The target, a bacterial N-6 DNA methylase or possibly one domain of it: MTAGRQSVSTTKDWNTPPWIVEAARATFGGTIGLDPCSNRWSLVGAREEYILPDKDGLVEDWDAQTIYVNPPYGSDRERGTRIIHWFEKIAVAADRGSEIIALVPVATNTNHWKWYVYPKAAAVCFLYQSRVRFYIDGKEDPKGAPMSCAVIYYGDNPGKFARHFREFGAVLPLDNIAMPQPKGALF

The starting design, an 87-residue minibinder: SEEEEIKKFFNEDYTDFQLLVLLIHLLQMYRGGIFSLKTIANIFEKYYGISPEEFYEFIKENFEELKPFVGGLSEEELLEKFEKALQ

The predicted pose of the binder on its target:
Amino acid sequence: MTAGRQSVSTTKDWNTPPWIVEAARATFGGTIGLDPCSNRWSLVGAREEYILPDKDGLVEDWDAQTIYVNPPYGSDRERGTRIIHWFEKIAVAADRGSEIIALVPVATNTNHWKWYVYPKAAAVCFLYQSRVRFYIDGKEDPKGAPMSCAVIYYGDNPGKFARHFREFGAVLPLDNIAMPQPKGALF
Amino acid sequence: SEEEEIKKFFNEDYTDFQLLVLLIHLLQMYRGGIFSLKTIANIFEKYYGISPEEFYEFIKENFEELKPFVGGLSEEELLEKFEKALQ
Repeated sequence: MTAGRQSVSTTKDWNTPPWIVEAARATFGGTIGLDPCSNRWSLVGAREEYILPDKDGLVEDWDAQTIYVNPPYGSDRERGTRIIHWFEKIAVAADRGSEIIALVPVATNTNHWKWYVYPKAAAVCFLYQSRVRFYIDGKEDPKGAPMSCAVIYYGDNPGKFARHFREFGAVLPLDNIAMPQPKGALF
Repeated sequence: SEEEEIKKFFNEDYTDFQLLVLLIHLLQMYRGGIFSLKTIANIFEKYYGISPEEFYEFIKENFEELKPFVGGLSEEELLEKFEKALQ
């Protein structure tokens, strides 16, 4: 866990700002069926929410057609879990045909992006706002996140995703894009 | 086709800022071994309707902003590498 933003204890309490929630809802056609990483202050308003300790999104099945995920960005030392475990759950749900929108740190050169984003997602929006202002305890945090974030779309409607998210960031479609090359960049 | 449908949605109004942000991330992915330079140029052409000639002009116009992401290459060196990749 990095010392620079003291993220060990706080990122699981970060709530998606309303403008992302509304874009996700619009992409889904009005209904967010599941929020598997929710809390009491969540603005997502999913039909079903998994909230610790009652339901653990890393344990429960994700049996919804539309899923919005804002996972903890740091490790969870008590549970021994990291963000890659959330991507594993996302990948399983995507393979079963769920539409999924995830708000995550930009981590383009990591194994969890190589394994669970590029081969499985239909599009990524790299948000213009370099420090997303999450909501904590029902209030917007004016400092913003210490890292850049992206919104990742899994599903069959990447054009609809792009329409609702293009005002907030640069959308990269992932369909029919060549798989990662071996290391050996020309510069 | 799915590519044509996606292209329709991406071929509407783009800002130079959107394209610059996209290119910066794509260059970082290239350097990480994710995409080739040819793939980057093809994304701009297929999804944003930007021909290779327009893409080279975009690089020239924005090179100062791209400079941190190109491993010390000059503008001419960067363009040469893209031109070679597209041959």

The site on the target centred on a largely nonpolar stretch of strand residues, including Phe126, Ala170, Val171, Leu172 and Pro173. Around it lay loops bearing Asn109, Tyr118, Tyr128 and Ile177, and a helical segment running from Pro158 to Arg166. The binder met this surface mainly with its first three helices and also touched the target's C-terminal tail. Every structure and every effect on binding described here was a computational prediction, not an experimental measurement.

The first mutant, L26Y, ranked far lower than the starting design. Leu26, in the binder's second helix, had rested against the target's Leu172, and with tyrosine there the complex could not be modelled with confidence. A larger ring tipped with a hydroxyl probably fitted poorly where two aliphatic side chains had met.

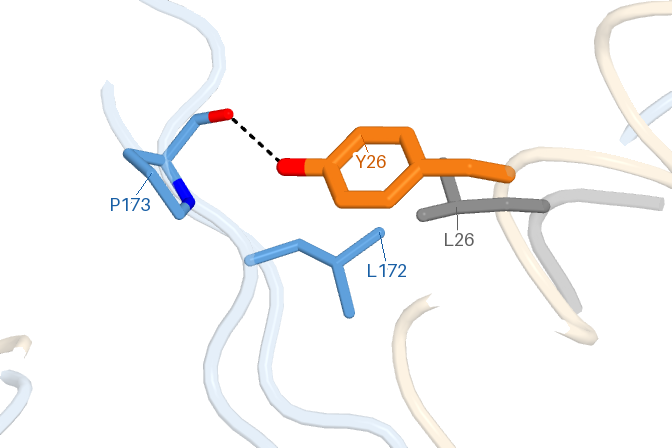
The L26Y edit near the target's Leu172 and Pro173, with the old side chain in gray, the new one in orange and target residues in blue. The close-ups each come from a single predicted structure, whose polar contacts are dashed; the text counts only contacts that most of the models share.

L22F, one turn earlier in the same helix, also ranked far below the starting design. The binder's Leu22 had likewise touched the target's Leu172, and again no reliable pose emerged. Since phenylalanine is as nonpolar as leucine, size or shape was the likelier problem.

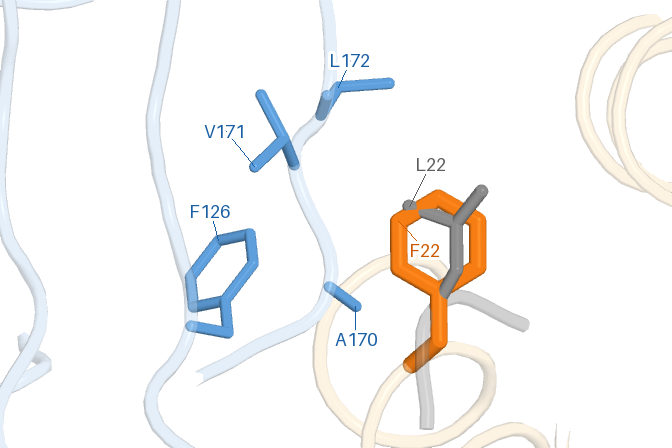
The L22F edit with the target's Phe126, Ala170, Val171 and Leu172.

With V70L, the ranking stayed about the same. Val70, in a binder loop, had only grazed Phe187 in the target's tail, and leucine found no lasting partner. The binder's Tyr30 also lost its contacts with the target's Ala185 and Leu186, which suggested that this part of the tail contributed little.

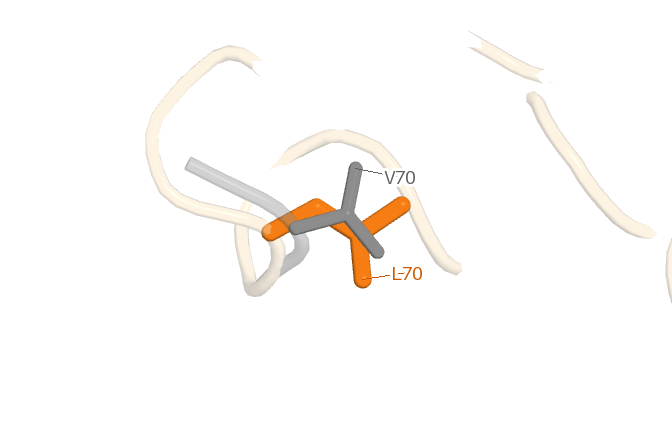
The V70L edit, with the old binder overlaid on the new pose and no target residue near enough to draw.

F10E ranked roughly level with the starting design too. Phe10, in the binder's first helix, had lain against the target's Ala162, Val171 and Pro173. Glutamate kept none of these contacts, and the neighbouring binder residue Phe9 came away from the target's Gly159. The contacts did not explain why so much packing could be lost at no clear cost.

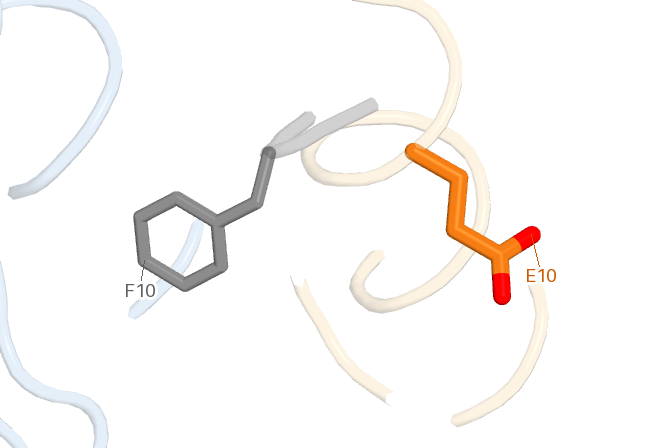
The F10E edit, with the old binder overlaid on the new pose and no target residue within drawing range.

The F9V mutant ranked higher and became the best design so far. Where the binder's phenylalanine had touched the target's Gly159, valine nestled against Ala162, Arg163 and Arg166, and its backbone formed a hydrogen bond with Arg166. Nearby, the binder's Glu2 reached the target's Pro158 and Gly159, and its Glu5 formed a salt bridge with the target's Arg163. The smaller side chain apparently let the first helix settle more closely against the target, while further contacts with the tail fell away.

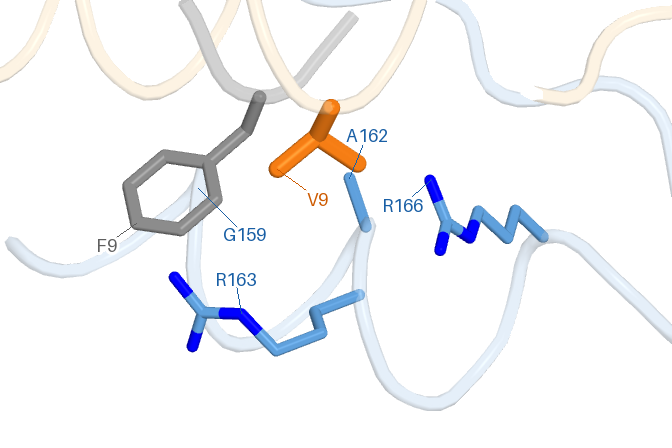
The F9V edit among the target's Gly159, Ala162, Arg163 and Arg166.

Added to that design, Q18L ranked lower. Gln18, in the binder's second helix, had leaned on the target's Tyr128 and formed hydrogen bonds with that residue and the backbone of Arg166. Leucine still touched Tyr128 and reached the target's Gly169, but its side chain could form neither bond. The added nonpolar contact, including one between the binder's Tyr14 and the target's Arg166, seemingly did not make up for the amide.

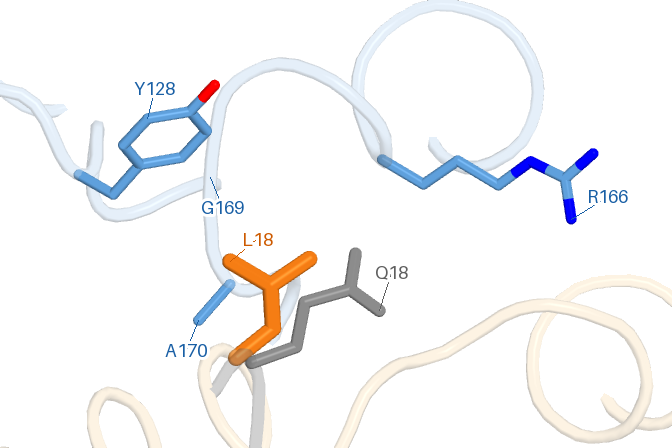
The Q18L edit with the target's Tyr128, Arg166, Gly169 and Ala170, the old binder overlaid on the new pose.

G32N made little difference to the ranking. Gly32, at the end of the binder's second helix, had just brushed the target's Asn109 and Lys114. Asparagine touched Asn109 and formed a hydrogen bond with it, but the binder's Gln28 lost its backbone bond to that same residue, and its Glu2 let go of the target's Pro158 and Gly159. The gains and losses may have cancelled.

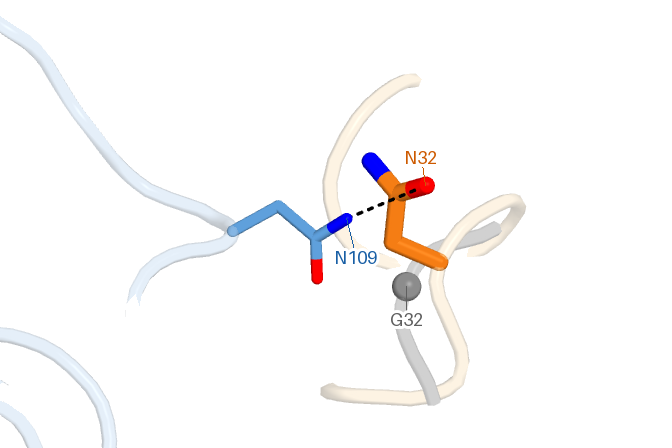
The G32N edit beside the target's Asn109.

The H25P mutant ranked far higher, so this edit was carried forward together with F9V. Like the histidine before it, the binder's Pro25 sat against the target's Phe126, but the contacts around it shifted. The binder's Val21 now reached Phe126 as well, its Leu22 moved from the target's Leu172 to Ala170, and its Gln18 gave up both hydrogen bonds. Proline usually disturbs a helix because it lacks a backbone NH. Here a compact nonpolar ring, perhaps with a small bend in the second helix, may have seated the binder better on the target's strands. The Gln18 bonds were evidently dispensable in this arrangement.

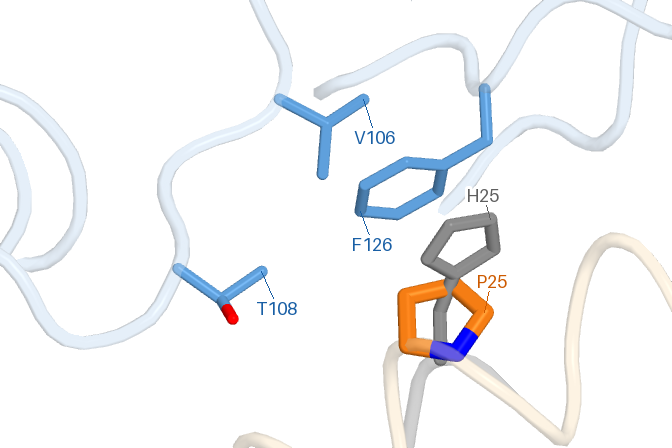
The H25P edit with the target's Val106, Thr108 and Phe126.

Y48Q ranked far below the best design so far. Tyr48, in the binder's third helix, had formed a hydrogen bond with the backbone of the target's Val171, whereas glutamine made no stable contact. Glutamine can donate such a bond, but it is shorter and more flexible and probably could not span the gap. Gains elsewhere, including a restored bond from the binder's Gln18 to the target's Tyr128, did not compensate.

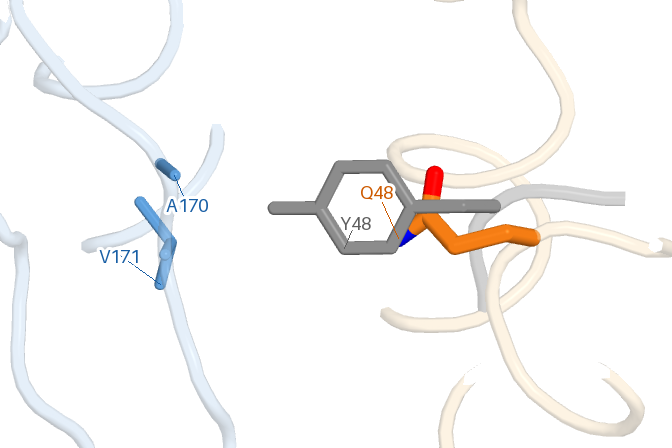
The Y48Q edit near the target's Ala170 and Val171.

I6D placed lower than the best design so far. Ile6, in the binder's first helix, had covered the target's Pro158. Aspartate instead touched the target's Gly159 and formed a salt bridge with Arg163, while the binder's Glu2 also left Pro158. A charge pair that competes with water was plausibly worth less than nonpolar packing on the proline ring.

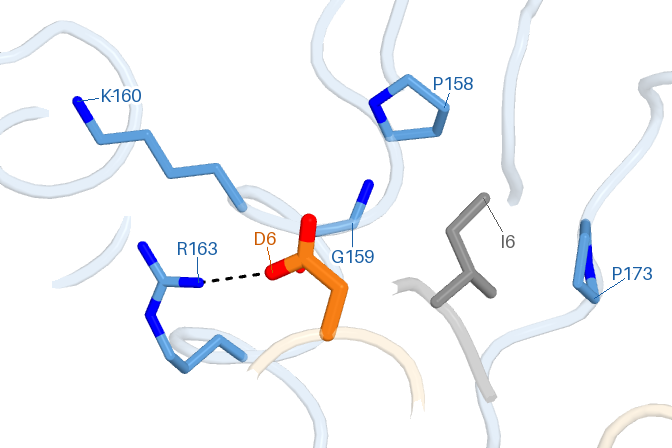
The I6D edit with the target's Pro158, Gly159, Lys160, Arg163 and Pro173.

The G32D mutant also ranked lower. In place of the glycine's glancing contacts, the binder's Asp32 touched the target's Asn109, though without the hydrogen bond that asparagine had made. The binder's Gln28 again lost its bond to Asn109, its Met29 left the target's Leu172, and its Ile34 left the target's Lys114. An unpaired charge may have been harder to accommodate than a neutral amide, although the two were tested in different backgrounds.

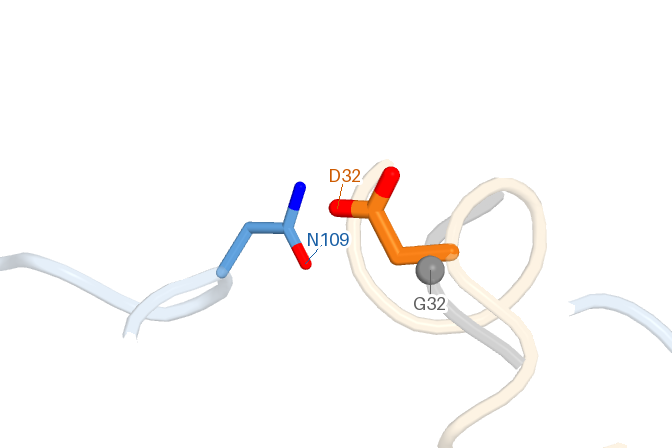
The G32D edit next to the target's Asn109.

F17L fell far down the ranking. Phe17, early in the binder's second helix, had lain against the target's Tyr128, and leucine made no persistent contact with the target. No other contact changed, which pointed to the aromatic ring itself: its reach and flat face probably suited the tyrosine in a way that a branched chain could not.

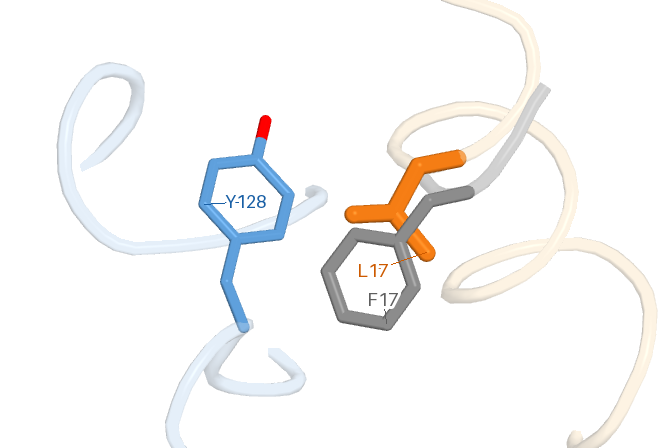
The F17L edit beside the target's Tyr128.

E5Q ranked about even with the best design so far. By this stage Glu5, in the binder's first helix, only skimmed the target's Arg163. Glutamine lost that contact, and the binder's Val9 slipped off the target's Arg166. The negative charge at position 5 therefore seemed to add little in this design.

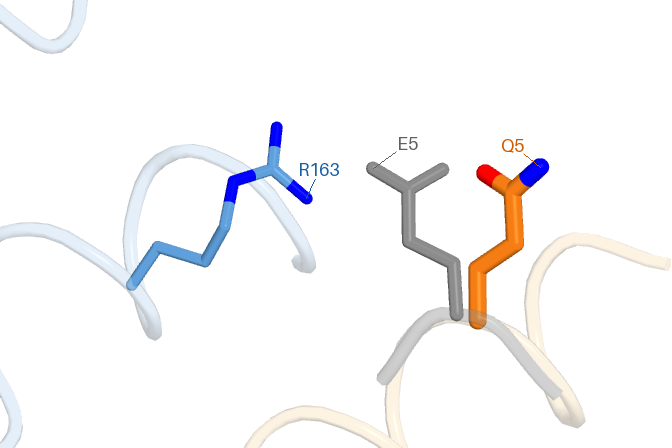
The E5Q edit near the target's Arg163.

For F10I, the ranking was again essentially unchanged. Isoleucine kept the contacts that the binder's Phe10 had made with the target's Val171 and Pro173. The binder's Val9 lost its backbone bond to the target's Arg166, while its Phe35 gained a contact with the target's Met179. Since glutamate had been tolerated earlier, position 10 appeared undemanding.

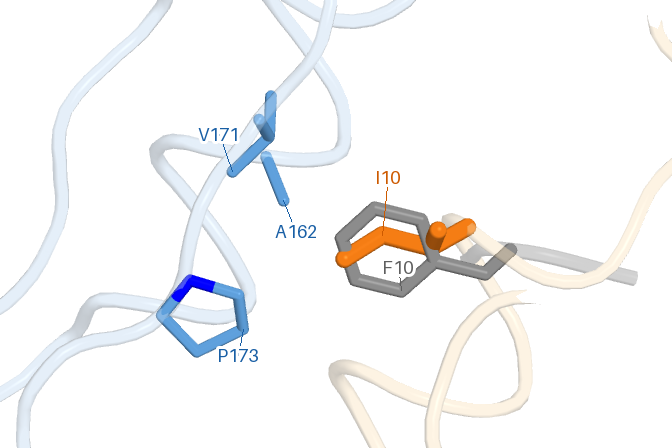
The F10I edit with the target's Ala162, Val171 and Pro173.

Y47M ranked lower than the best design so far. Tyr47, in the binder's third helix, had rested on the target's Pro173. Methionine kept that contact and added one with the target's Ile177, so lost contacts did not account for the result. Aromatic rings often stack well on proline, and a flexible chain may have been a poorer substitute.

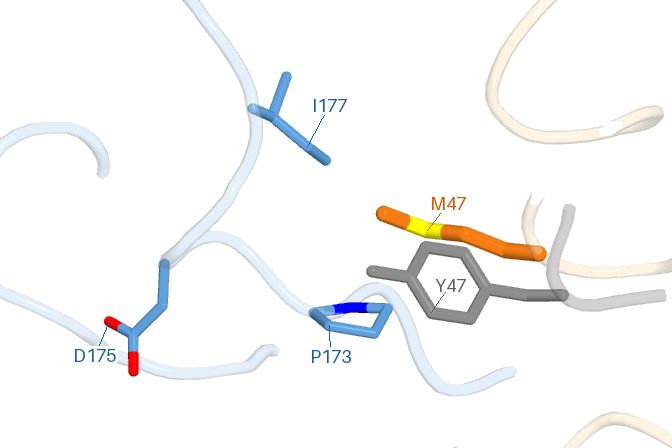
The Y47M edit with the target's Pro173, Asp175 and Ile177.

The best design overall carried F9V and H25P. It ranked far higher than the starting design, and its interface was predicted with confidence.

Its sequence: SEEEEIKKVFNEDYTDFQLLVLLIPLLQMYRGGIFSLKTIANIFEKYYGISPEEFYEFIKENFEELKPFVGGLSEEELLEKFEKALQ

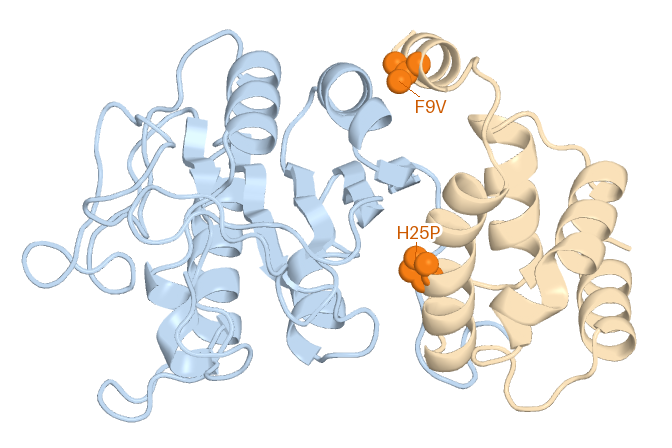
The final complex, with the target in pale blue, the binder in pale orange and the side chains that differ from the start as orange spheres.

The predictions favored a binder that laid closely fitting nonpolar side chains across the target's Phe126, Ala170 and Leu172. That meant proline at binder position 25 and leucine, rather than an aromatic residue, at 22 and 26. The binder's Val21, Met29, Ile34, Phe35 and Ile43 completed the nonpolar surface, though they were never varied. Aromatic rings were preferred at binder position 17 against the target's Tyr128, at 47 against its Pro173, and at 48, where tyrosine could reach the backbone of its Val171. Along the target's helical segment, the models favored a small valine at binder position 9 and a nonpolar isoleucine at 6.

Binder positions 5, 10 and 70 tolerated the changes tried, and the final design needed no contact with the target's tail. The predictions argued against aspartate at binder positions 6 and 32, leucine in place of Gln18, and loss of the rings at 17, 47 or 48. A new salt bridge or hydrogen bond did not by itself raise the ranking, and both edits that did raise it put a smaller, nonpolar side chain where an aromatic ring had been.